Nanobody design against a YbjN domain protein

The target is a YbjN domain-containing protein from Pseudomonadota, possibly one domain of a longer chain. The site combines a helix near its C-terminus with nearby strands and loops. Every structure and binding effect described here is computed, not measured.

Target sequence: MDSSDFIQVSDLRSLDKAIRKLGIEAIEGVENGVPVLTVTIGRTLFMATIHNQCLKLMYRLRESDQPGGVDFSNKWNMYNFMGTLIPFTDGYAMKHETLVSNGIVAGNLKDTLTCFAQSISKFQNEWFTLTT

Starting nanobody sequence: DVQLVESGGGLVQPGGSLRLSCAASGDLSNLFAMGWYRQAPGKQRELVATITTNGIIKYADSVKGRFTISRDNAKNTVYLQMNSLRPEDTAVYYCNALLIALLGDVYHYWGQGTLVTVSS

Backbone model:
């Protein structure tokens, strides 16, 4: 697959095929009746899906009784390019959403997935530094 | 299903040195960091030093320049070299392992502790 190839990712099956052609590990699943992919890059794992003509990526970090910090989340969102951080009562979610209604260039899909995985790793390190 | 065994504690005079070891066993596939904490009588447990699996190190201000944390990846063992020991370093030293599962759940595991006494 050439990085300049233009590809259609209109549903989960076309997304799965595209991710596999990029050499990235993905496993199909179902979340509350909705098809999803679990994507693995290095030591990170996140969910990917197509919803409302958007590619949606999601990661959760959970620690019981450890609420996410609003100030940390705001600072993260101010300075970080890939992945919006959302605090919850038991930790954080990170998400990234982009329109794919008219397709996506293969290299941009690969970069989006790879950069999101890198953001997860950066977040884990910054979270660990904050909480220790 | 992670176990940590500390060793190397003991009695030492002020200005002396000790080396603590912590061997980890069990399912370490999701290991993110290991470290040392200490608890003196009547005080809360406090951070001493941590090291992540990608080599990021943090020290408490009170031990910077005197203590060195290191990790042997092949043996899943962390060490704490403690130099220029002071009476205020007297505490039970606990090894900690922090794991982040692939789905994002955080787990902590603790050792039984090893006593360090610094007394003249």
């Amino acid at each position: 697959m050439d990085s300049s190839d233009f590809i259609q990712v209109s549903d989960l099956r076309s997304l799965d095929k595209a991710i596999r052609k990029l050499g990235i590990e993905a496993i199909e699943g179902v979340e509350n009746g909705v098809p999803v992919l679990t994507v693995t890059i290095g030591r990170t794992l996140f969910m990917a899906t197509i919803h409302n003509q958007c590619l949606k990526l999601m990661y959760r970090l959970r620690e019981s009784d450890q609420p996410g910090g609003v100030d940390f989340s705001n600072k993260w969102n101010m300075y970080n390019f890939m992945g919006t951080l959302i605090p919850f009562t038991d930790g954080y979610a990170m998400k990234h959403e982009t329109l794919v209604s008219n397709g996506i260039v293969a290299g941009n899909l690969k970069d989006t997935l790879t950069c999101f995985a890198q953001s997860i790793s950066k977040f884990q390190n910054e979270w660990f530094t904050l909480t220790t | 299903d992670v176990q940590l065994v500390e060793s190397g504690g003991g009695l030492v005079q002020p200005g002396g040195s000790l080396r603590l070891s912590c061997a980890a066993s069990g399912d370490l596939s999701n290991l993110f960091a290991m470290g040392w904490y200490r608890q003196a009588p009547g005080k809360q447990r406090e951070l001493v030093a941590t090291i992540t699996t990608n080599g990021i190190i943090k020290y408490a201000d009170s031990v910077k320049g005197r203590f060195t944390i290191s990790r042997d990846n092949a043996k899943n063992t962390v060490y704490l070299q403690m130099n220029s020991l002071r009476p205020e370093d007297t505490a039970v030293y606990y090894c900690n392992a922090l794991l982040i599962a692939l789905l994002g759940d955080v787990y902590h595991y603790w050792g039984q502790g090893t006593l360090v006494t610094v007394s003249s």

Numbering runs sequentially along each chain, not by an antibody scheme. At the start, the binder's three CDR loops surround Phe128 on the target's helix, and CDR3 also reaches the target's Leu45, Leu61, Arg62 and Glu63. Each candidate changes binder residues in the best design so far, initially the starting nanobody, and is compared with it.

True or false: with Leu98Pro and Val106Ile in CDR3, the nanobody binds less well? True, it is predicted to bind far less well, and no reliable complex emerges. Leu98 normally rests against the target's Trp127 and Phe128, while Val106 meets Leu61, Glu63 and Trp127 and pairs its backbone with Arg62. Proline may distort the loop's base, or the larger isoleucine may crowd its neighbours.

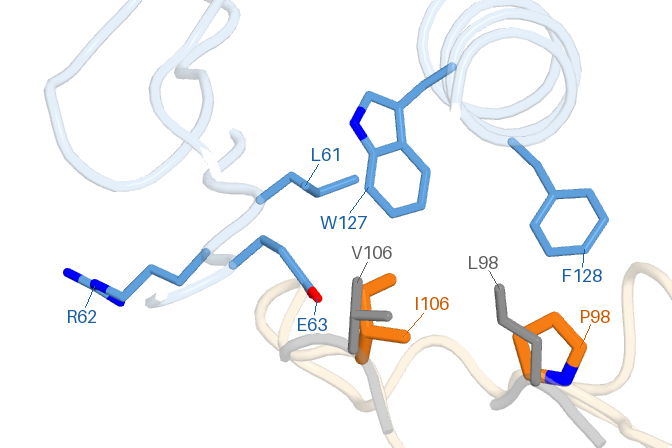
Leu98Pro and Val106Ile by the target's Leu61, Trp127 and Phe128, with old side chains gray, new ones orange and target residues blue. The close-ups each come from a single predicted structure, whose polar contacts are dashed; the discussion ignores those that don't recur across predictions.

Do Thr52Asn in CDR2 and Ala101Pro in CDR3 do anything to binding? Yes, they strengthen predicted binding, and both are kept. Asn52 retains threonine's contact with the target's Phe128 and adds a hydrogen bond to Asn125, plausibly because its amide reaches farther. The binder's Asn54 also bonds to that asparagine, and Ile56 gains contact with Phe128. Pro101 only grazes the target's Arg60, and the binder's Gly104 and His108 lose hydrogen bonds, so the benefit may lie mainly in CDR2.

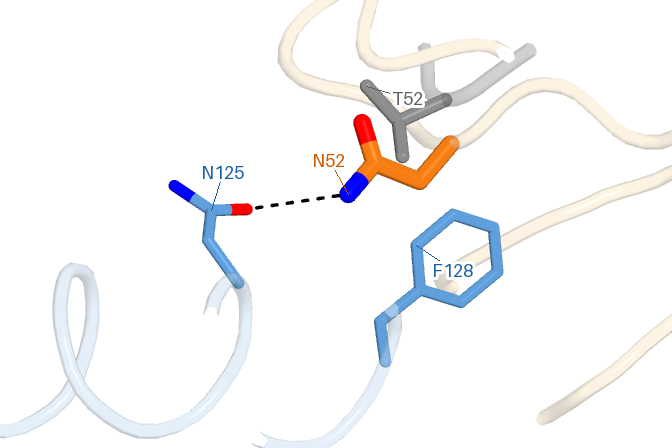
Thr52Asn beside the target's Asn125 and Phe128.

If Asn30Ser in CDR1 and Asn54Ser in CDR2 are made, does binding suffer? No, predicted binding improves, and this candidate becomes the best design so far. Position 30 has no stable contact in either form. Ser54 preserves the hydrogen bond to the target's Asn125 with less bulk, which may let the loop settle. Elsewhere, the binder's Thr53 now meets the target's Arg43, and Asp105 bonds to the backbone of the target's Ser64.

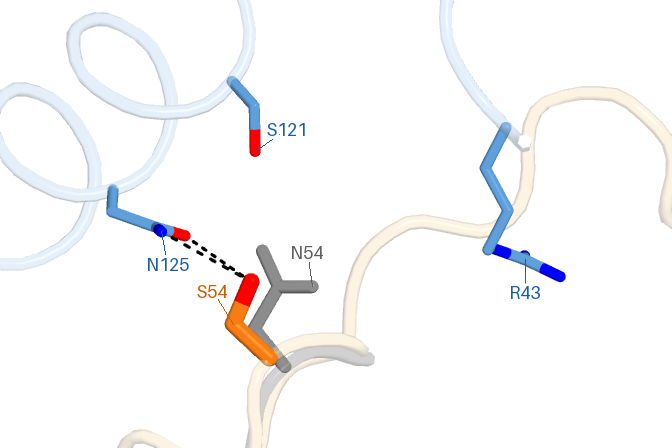
Asn54Ser with the target's Arg43, Ser121 and Asn125.

Is a candidate with Asn52Arg and Leu98Ala better, worse or the same? Much worse by prediction, with no dependable binding arrangement. Both original residues touch the target's Phe128, with Asn52 also bonding to Asn125 and Leu98 covering Trp127. Arginine may be too long for its place, and alanine probably leaves a gap beside the rings.

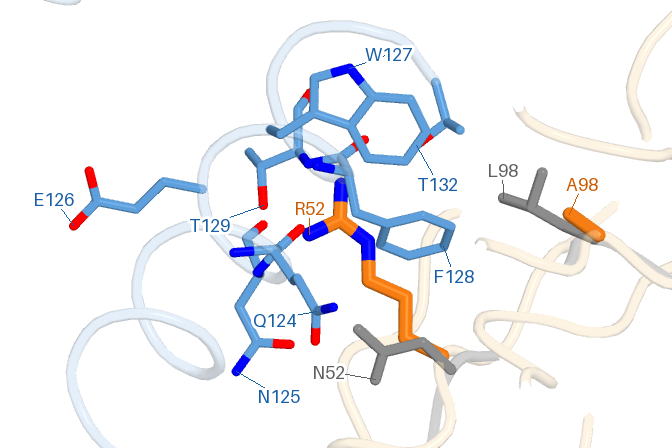
Asn52Arg and Leu98Ala, laid onto the earlier design's pose, near the target's Asn125, Trp127 and Phe128.

True or false: Leu103Tyr and Val106Trp in CDR3 weaken binding? True, the predicted loss is large, and the binder cannot be placed with confidence. Leu103 only brushes the target's Glu31, whereas Val106 sits against Leu61, Glu63 and Trp127. Tryptophan's bulky ring in that occupied space is the likelier problem, though tyrosine may contribute.

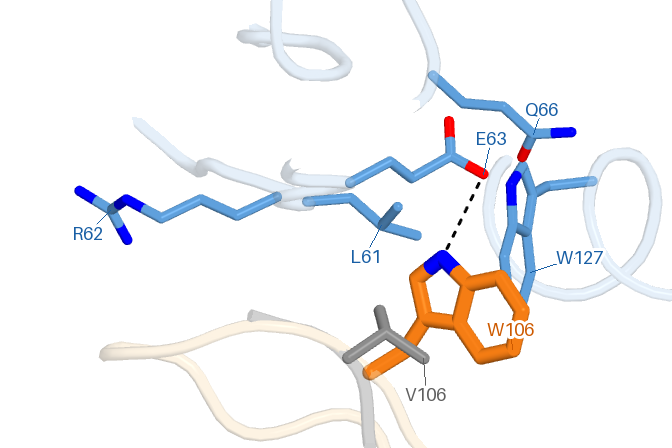
Val106Trp among the target's Leu61, Arg62, Glu63 and Trp127.

Do Ile56Val and Leu103Gln affect binding at all? Yes, they are predicted to weaken it. One carbon shorter than isoleucine, Val56 still reaches the target's Asn125 but loses Phe128, which probably costs useful hydrophobic contact. Gln103 merely skims the target's Val30 and Glu31. The binder's Ile100 and Asp105 also slip away from the target's Gln124 and Arg62, respectively.

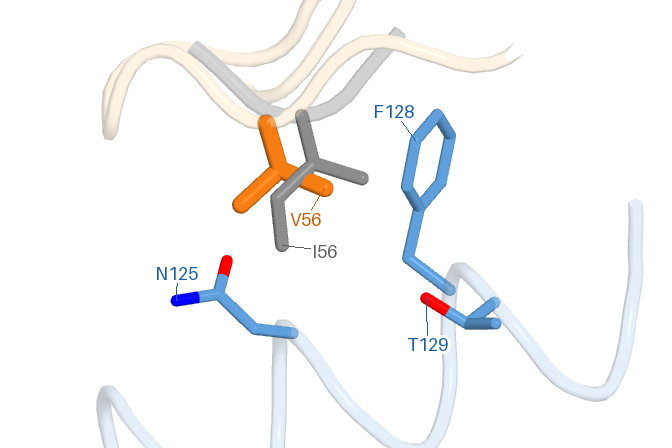
Ile56Val near the target's Asn125, Phe128 and Thr129.

Would binding suffer with Ile100Phe and Asp105Gly in CDR3? Yes, it is expected to suffer badly, and no convincing complex forms. Ile100 fits among the target's Leu61, Gln124 and Trp127, where a rigid ring may be too large. Glycine removes the side chain with which Asp105 meets the target's Arg62 and Ser64, and may also loosen the loop.

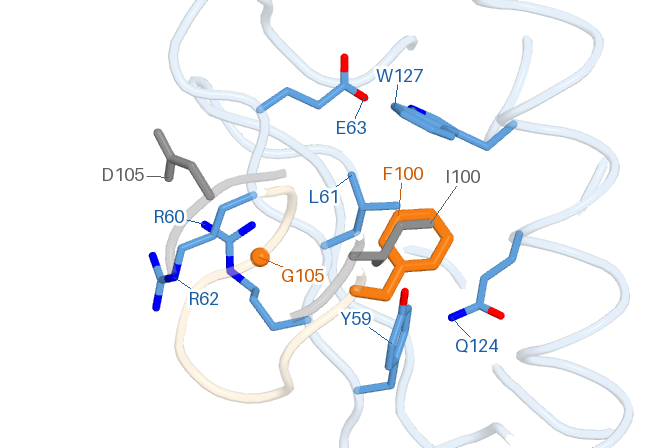
Ile100Phe and Asp105Gly with the target's Leu61, Arg62, Gln124 and Trp127.

How do Ser54Asp and Ile56Val compare with the best design so far? Predicted binding is worse. Asp54 keeps the hydrogen bond to the target's Asn125 and adds one to Ser121, but Val56 loses Phe128 and hardly reaches Asn125. An added hydrogen bond need not make up for lost packing, especially as a charged group is costly to pull out of water.

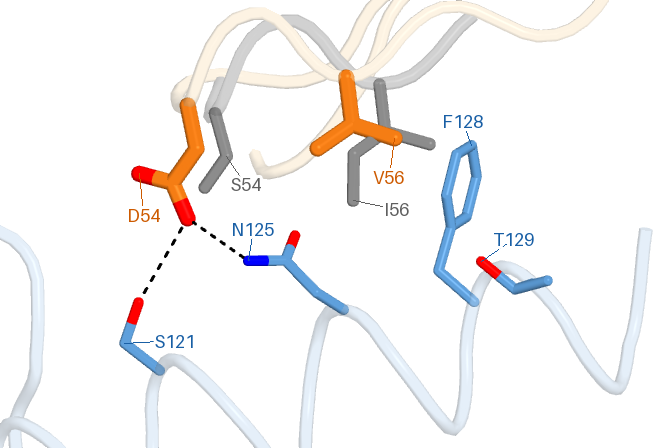
Ser54Asp and Ile56Val by the target's Ser121, Asn125 and Phe128.

True or false: Asn52Ile and Ser54Asn leave the binder weaker? True, much weaker by prediction. Ile52 still touches the target's Phe128 but has no polar group for Asn125, and Asn54 fails to bond there too. The binder's Ile56 loses Phe128, Lys58 loses its packing against the target's Thr132, and Asp105 loses a hydrogen bond. Asn54 does bond to Asn125 when paired with Asn52, suggesting that position 52 helps align the loop.

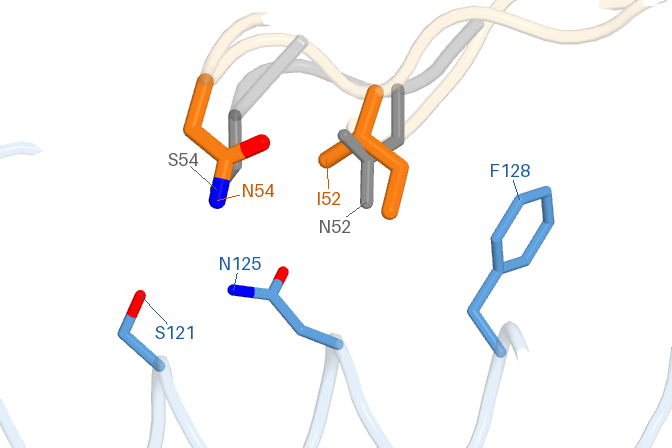
Asn52Ile and Ser54Asn facing the target's Ser121, Asn125 and Phe128.

Do Ile100Val and Gly104Ser make any difference? Yes, they lower predicted binding. Val100 holds on to the target's Leu61 and Trp127 but falls short of Gln124. Ser104, like glycine, has only marginal contact with the target's Arg62. The binder's Leu103 gains contact with the target's Met47, but Leu102 and Asp105 lose contacts, so either the shorter side chain or a shift in CDR3 could be responsible.

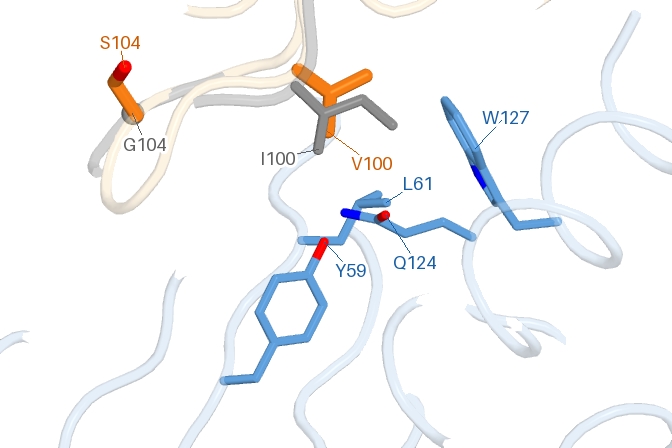
Ile100Val and Gly104Ser, with the target's Leu61, Gln124 and Trp127.

If Asn52Thr and Ser54Asn restore both starting residues, does binding suffer? Yes, the predicted drop is large. Thr52 keeps contact with the target's Phe128, but neither position bonds to Asn125. The binder's Phe32 gains contact with Asn125, while Ile56 loses Phe128 and Val106 loses the target's Glu63. Polarity alone seems insufficient at position 52, where asparagine's reach appears to matter.

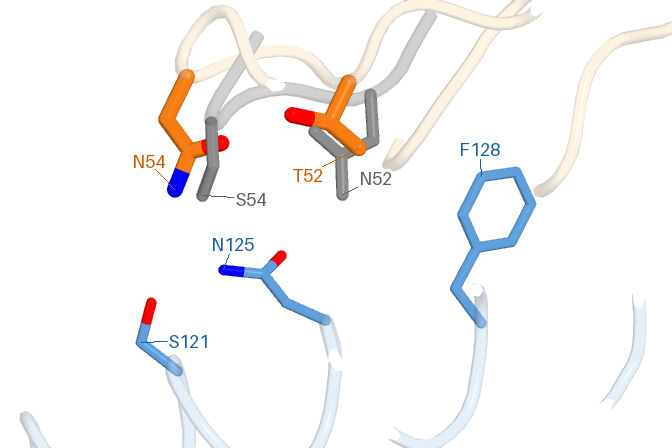
Asn52Thr and Ser54Asn near the target's Ser121, Asn125 and Phe128.

Are Ile56His and Lys58Tyr better, worse or the same for binding? Far worse in the prediction, which finds no trustworthy placement. Ile56 lies against the target's Asn125 and Phe128, and Lys58 donates hydrogen bonds to the backbone of Thr129 and Thr132. Histidine is more polar than isoleucine, and tyrosine lacks the flexible, positive tip that suits carbonyls at a helix end, so both could hurt.

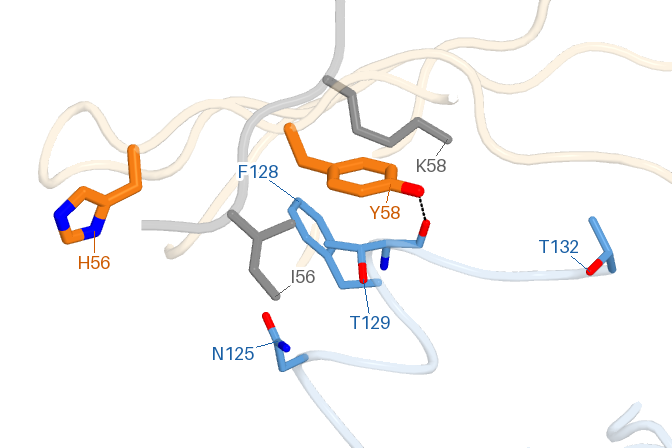
Ile56His and Lys58Tyr by the target's Asn125, Phe128, Thr129 and Thr132.

True or false: with Asn52Ile and Pro101Glu, the nanobody no longer binds as well? True, predicted binding falls sharply. Ile52 keeps the target's Phe128, but the hydrogen bonds from positions 52 and 54 to Asn125 vanish, as does Ile56's contact with Phe128. Glu101 finds no lasting partner, although proline lay near the target's Arg60. The binder's Gly104 and His108 regain their hydrogen bonds, apparently too little to offset the disruption in CDR2.

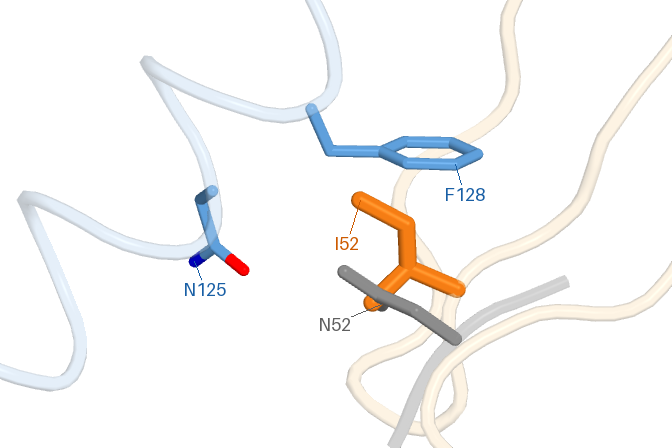
Asn52Ile beside the target's Asn125 and Phe128.

Do Asn52Val and Gly104Leu alter binding? Yes, they are predicted to weaken it greatly, leaving no reliable complex. Valine cannot reproduce Asn52's hydrogen bond to the target's Asn125. Gly104 lies at the edge of the target's Arg62, where leucine could crowd the strand or strain the binder's turn.

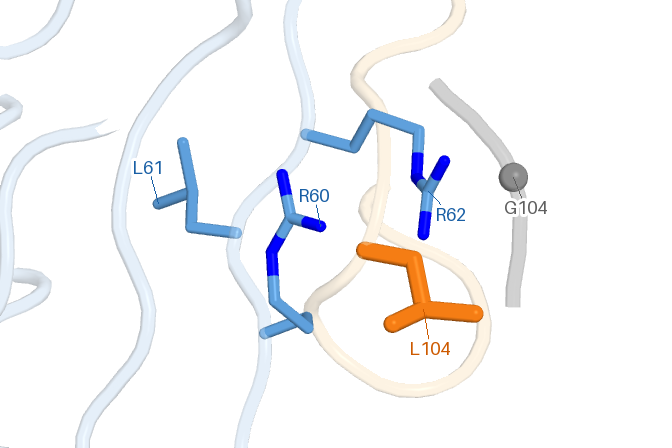
Gly104Leu, laid onto the earlier design's pose, near the target's Arg60, Leu61 and Arg62.

Would Thr53Ile in CDR2 and Asp105Lys in CDR3 make binding suffer? No, it is predicted to improve, and both changes are carried forward. Ile53 meets the target's Arg43, as threonine does. Lys105 stays against the target's Arg62 and Ser64 but gives up aspartate's hydrogen bonds to Ser64. The contacts do not explain the gain, though a positive charge may suit the target's nearby Glu63 and Asp65.

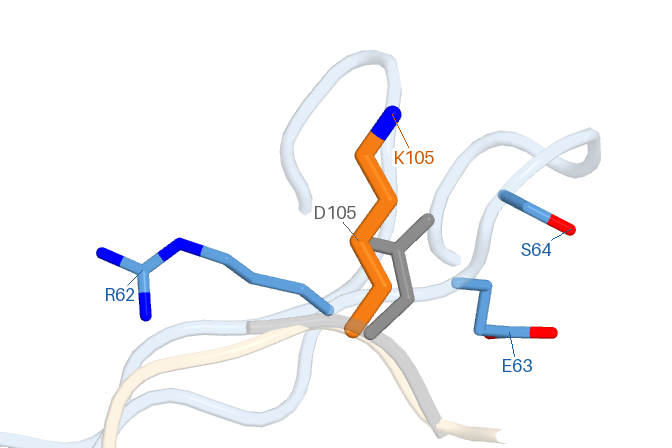
Asp105Lys by the target's Arg62, Glu63 and Ser64.

Is a candidate with Leu102Phe and Lys105Arg in CDR3 better, worse or the same? Better by prediction, making it the best design so far. Where leucine touches the target's Leu45, Phe102 spreads across Thr38, Leu45, Phe46 and Met47, a largely hydrophobic surface well suited to a flat ring. Arg105 keeps the contacts with the target's Arg62 and Ser64 and adds a salt bridge to Asp65. Either change, or both, could account for the gain.

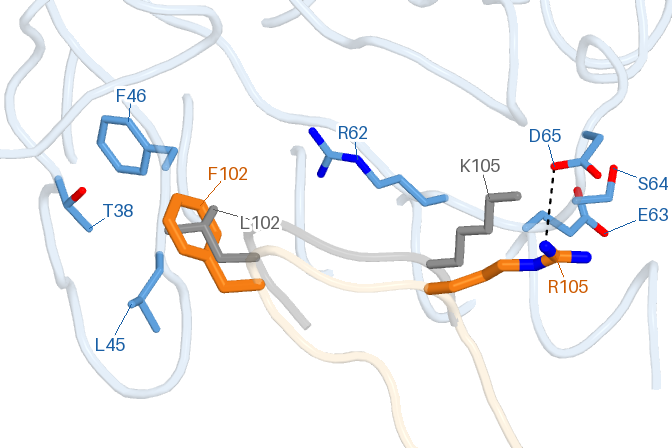
Leu102Phe and Lys105Arg with the target's Thr38, Leu45, Phe46, Arg62 and Asp65.

True or false: Ser54Arg and Leu103Asn reduce binding? True, predicted binding is weaker. Arg54 bonds to the target's Ser121 and Gln124 but abandons Asn125. Asn103 forms a hydrogen bond to the target's Glu31, which leucine only brushes. These new bonds may be worth less than serine's short link to Asn125.

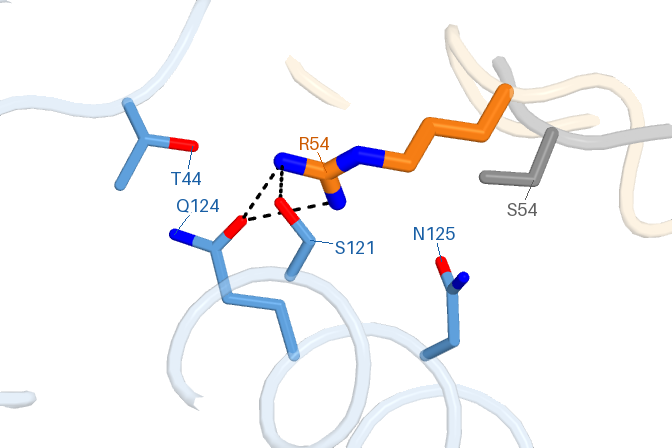
Ser54Arg with the target's Ser121, Gln124 and Asn125.

The best design overall carries Asn30Ser, Thr52Asn, Thr53Ile, Asn54Ser, Ala101Pro, Leu102Phe and Asp105Arg. It is predicted to bind far better than the starting nanobody, with a confidently modelled interface.

Final sequence: DVQLVESGGGLVQPGGSLRLSCAASGDLSSLFAMGWYRQAPGKQRELVATINISGIIKYADSVKGRFTISRDNAKNTVYLQMNSLRPEDTAVYYCNALLIPFLGRVYHYWGQGTLVTVSS

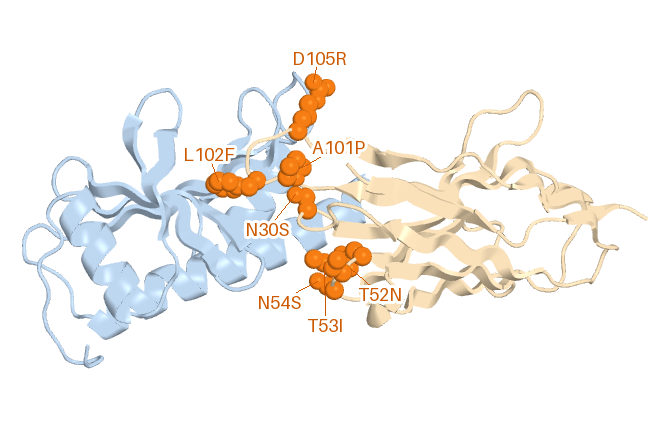
The final complex, with the target pale blue, the binder pale orange and side chains that differ from the start as orange spheres.

What does this target want from a binder? The predictions favor a close hydrophobic fit around its Trp127 and Phe128, supplied by the binder's Phe32, Ala33, Thr50, Ile56, Leu98, Ile100 and Val106. They favor asparagine at binder position 52 and a small serine at 54, both bonding to the target's Asn125, with Lys58 reaching the backbone just past the helix. In CDR3, they favor an aromatic ring at 102 over the target's Leu45 and Met47, arginine at 105 for its Asp65, and backbone pairing between Val106 and its Arg62.

Because changes come in pairs, individual effects remain inferences. Still, the predictions argue against replacing the binder's Asn52, Leu98 or Gly104, shortening Ile56 or Ile100, adding bulk at 100 or 106, or giving up contacts with the target's Asn125 and Phe128 for extra hydrogen bonds at the rim.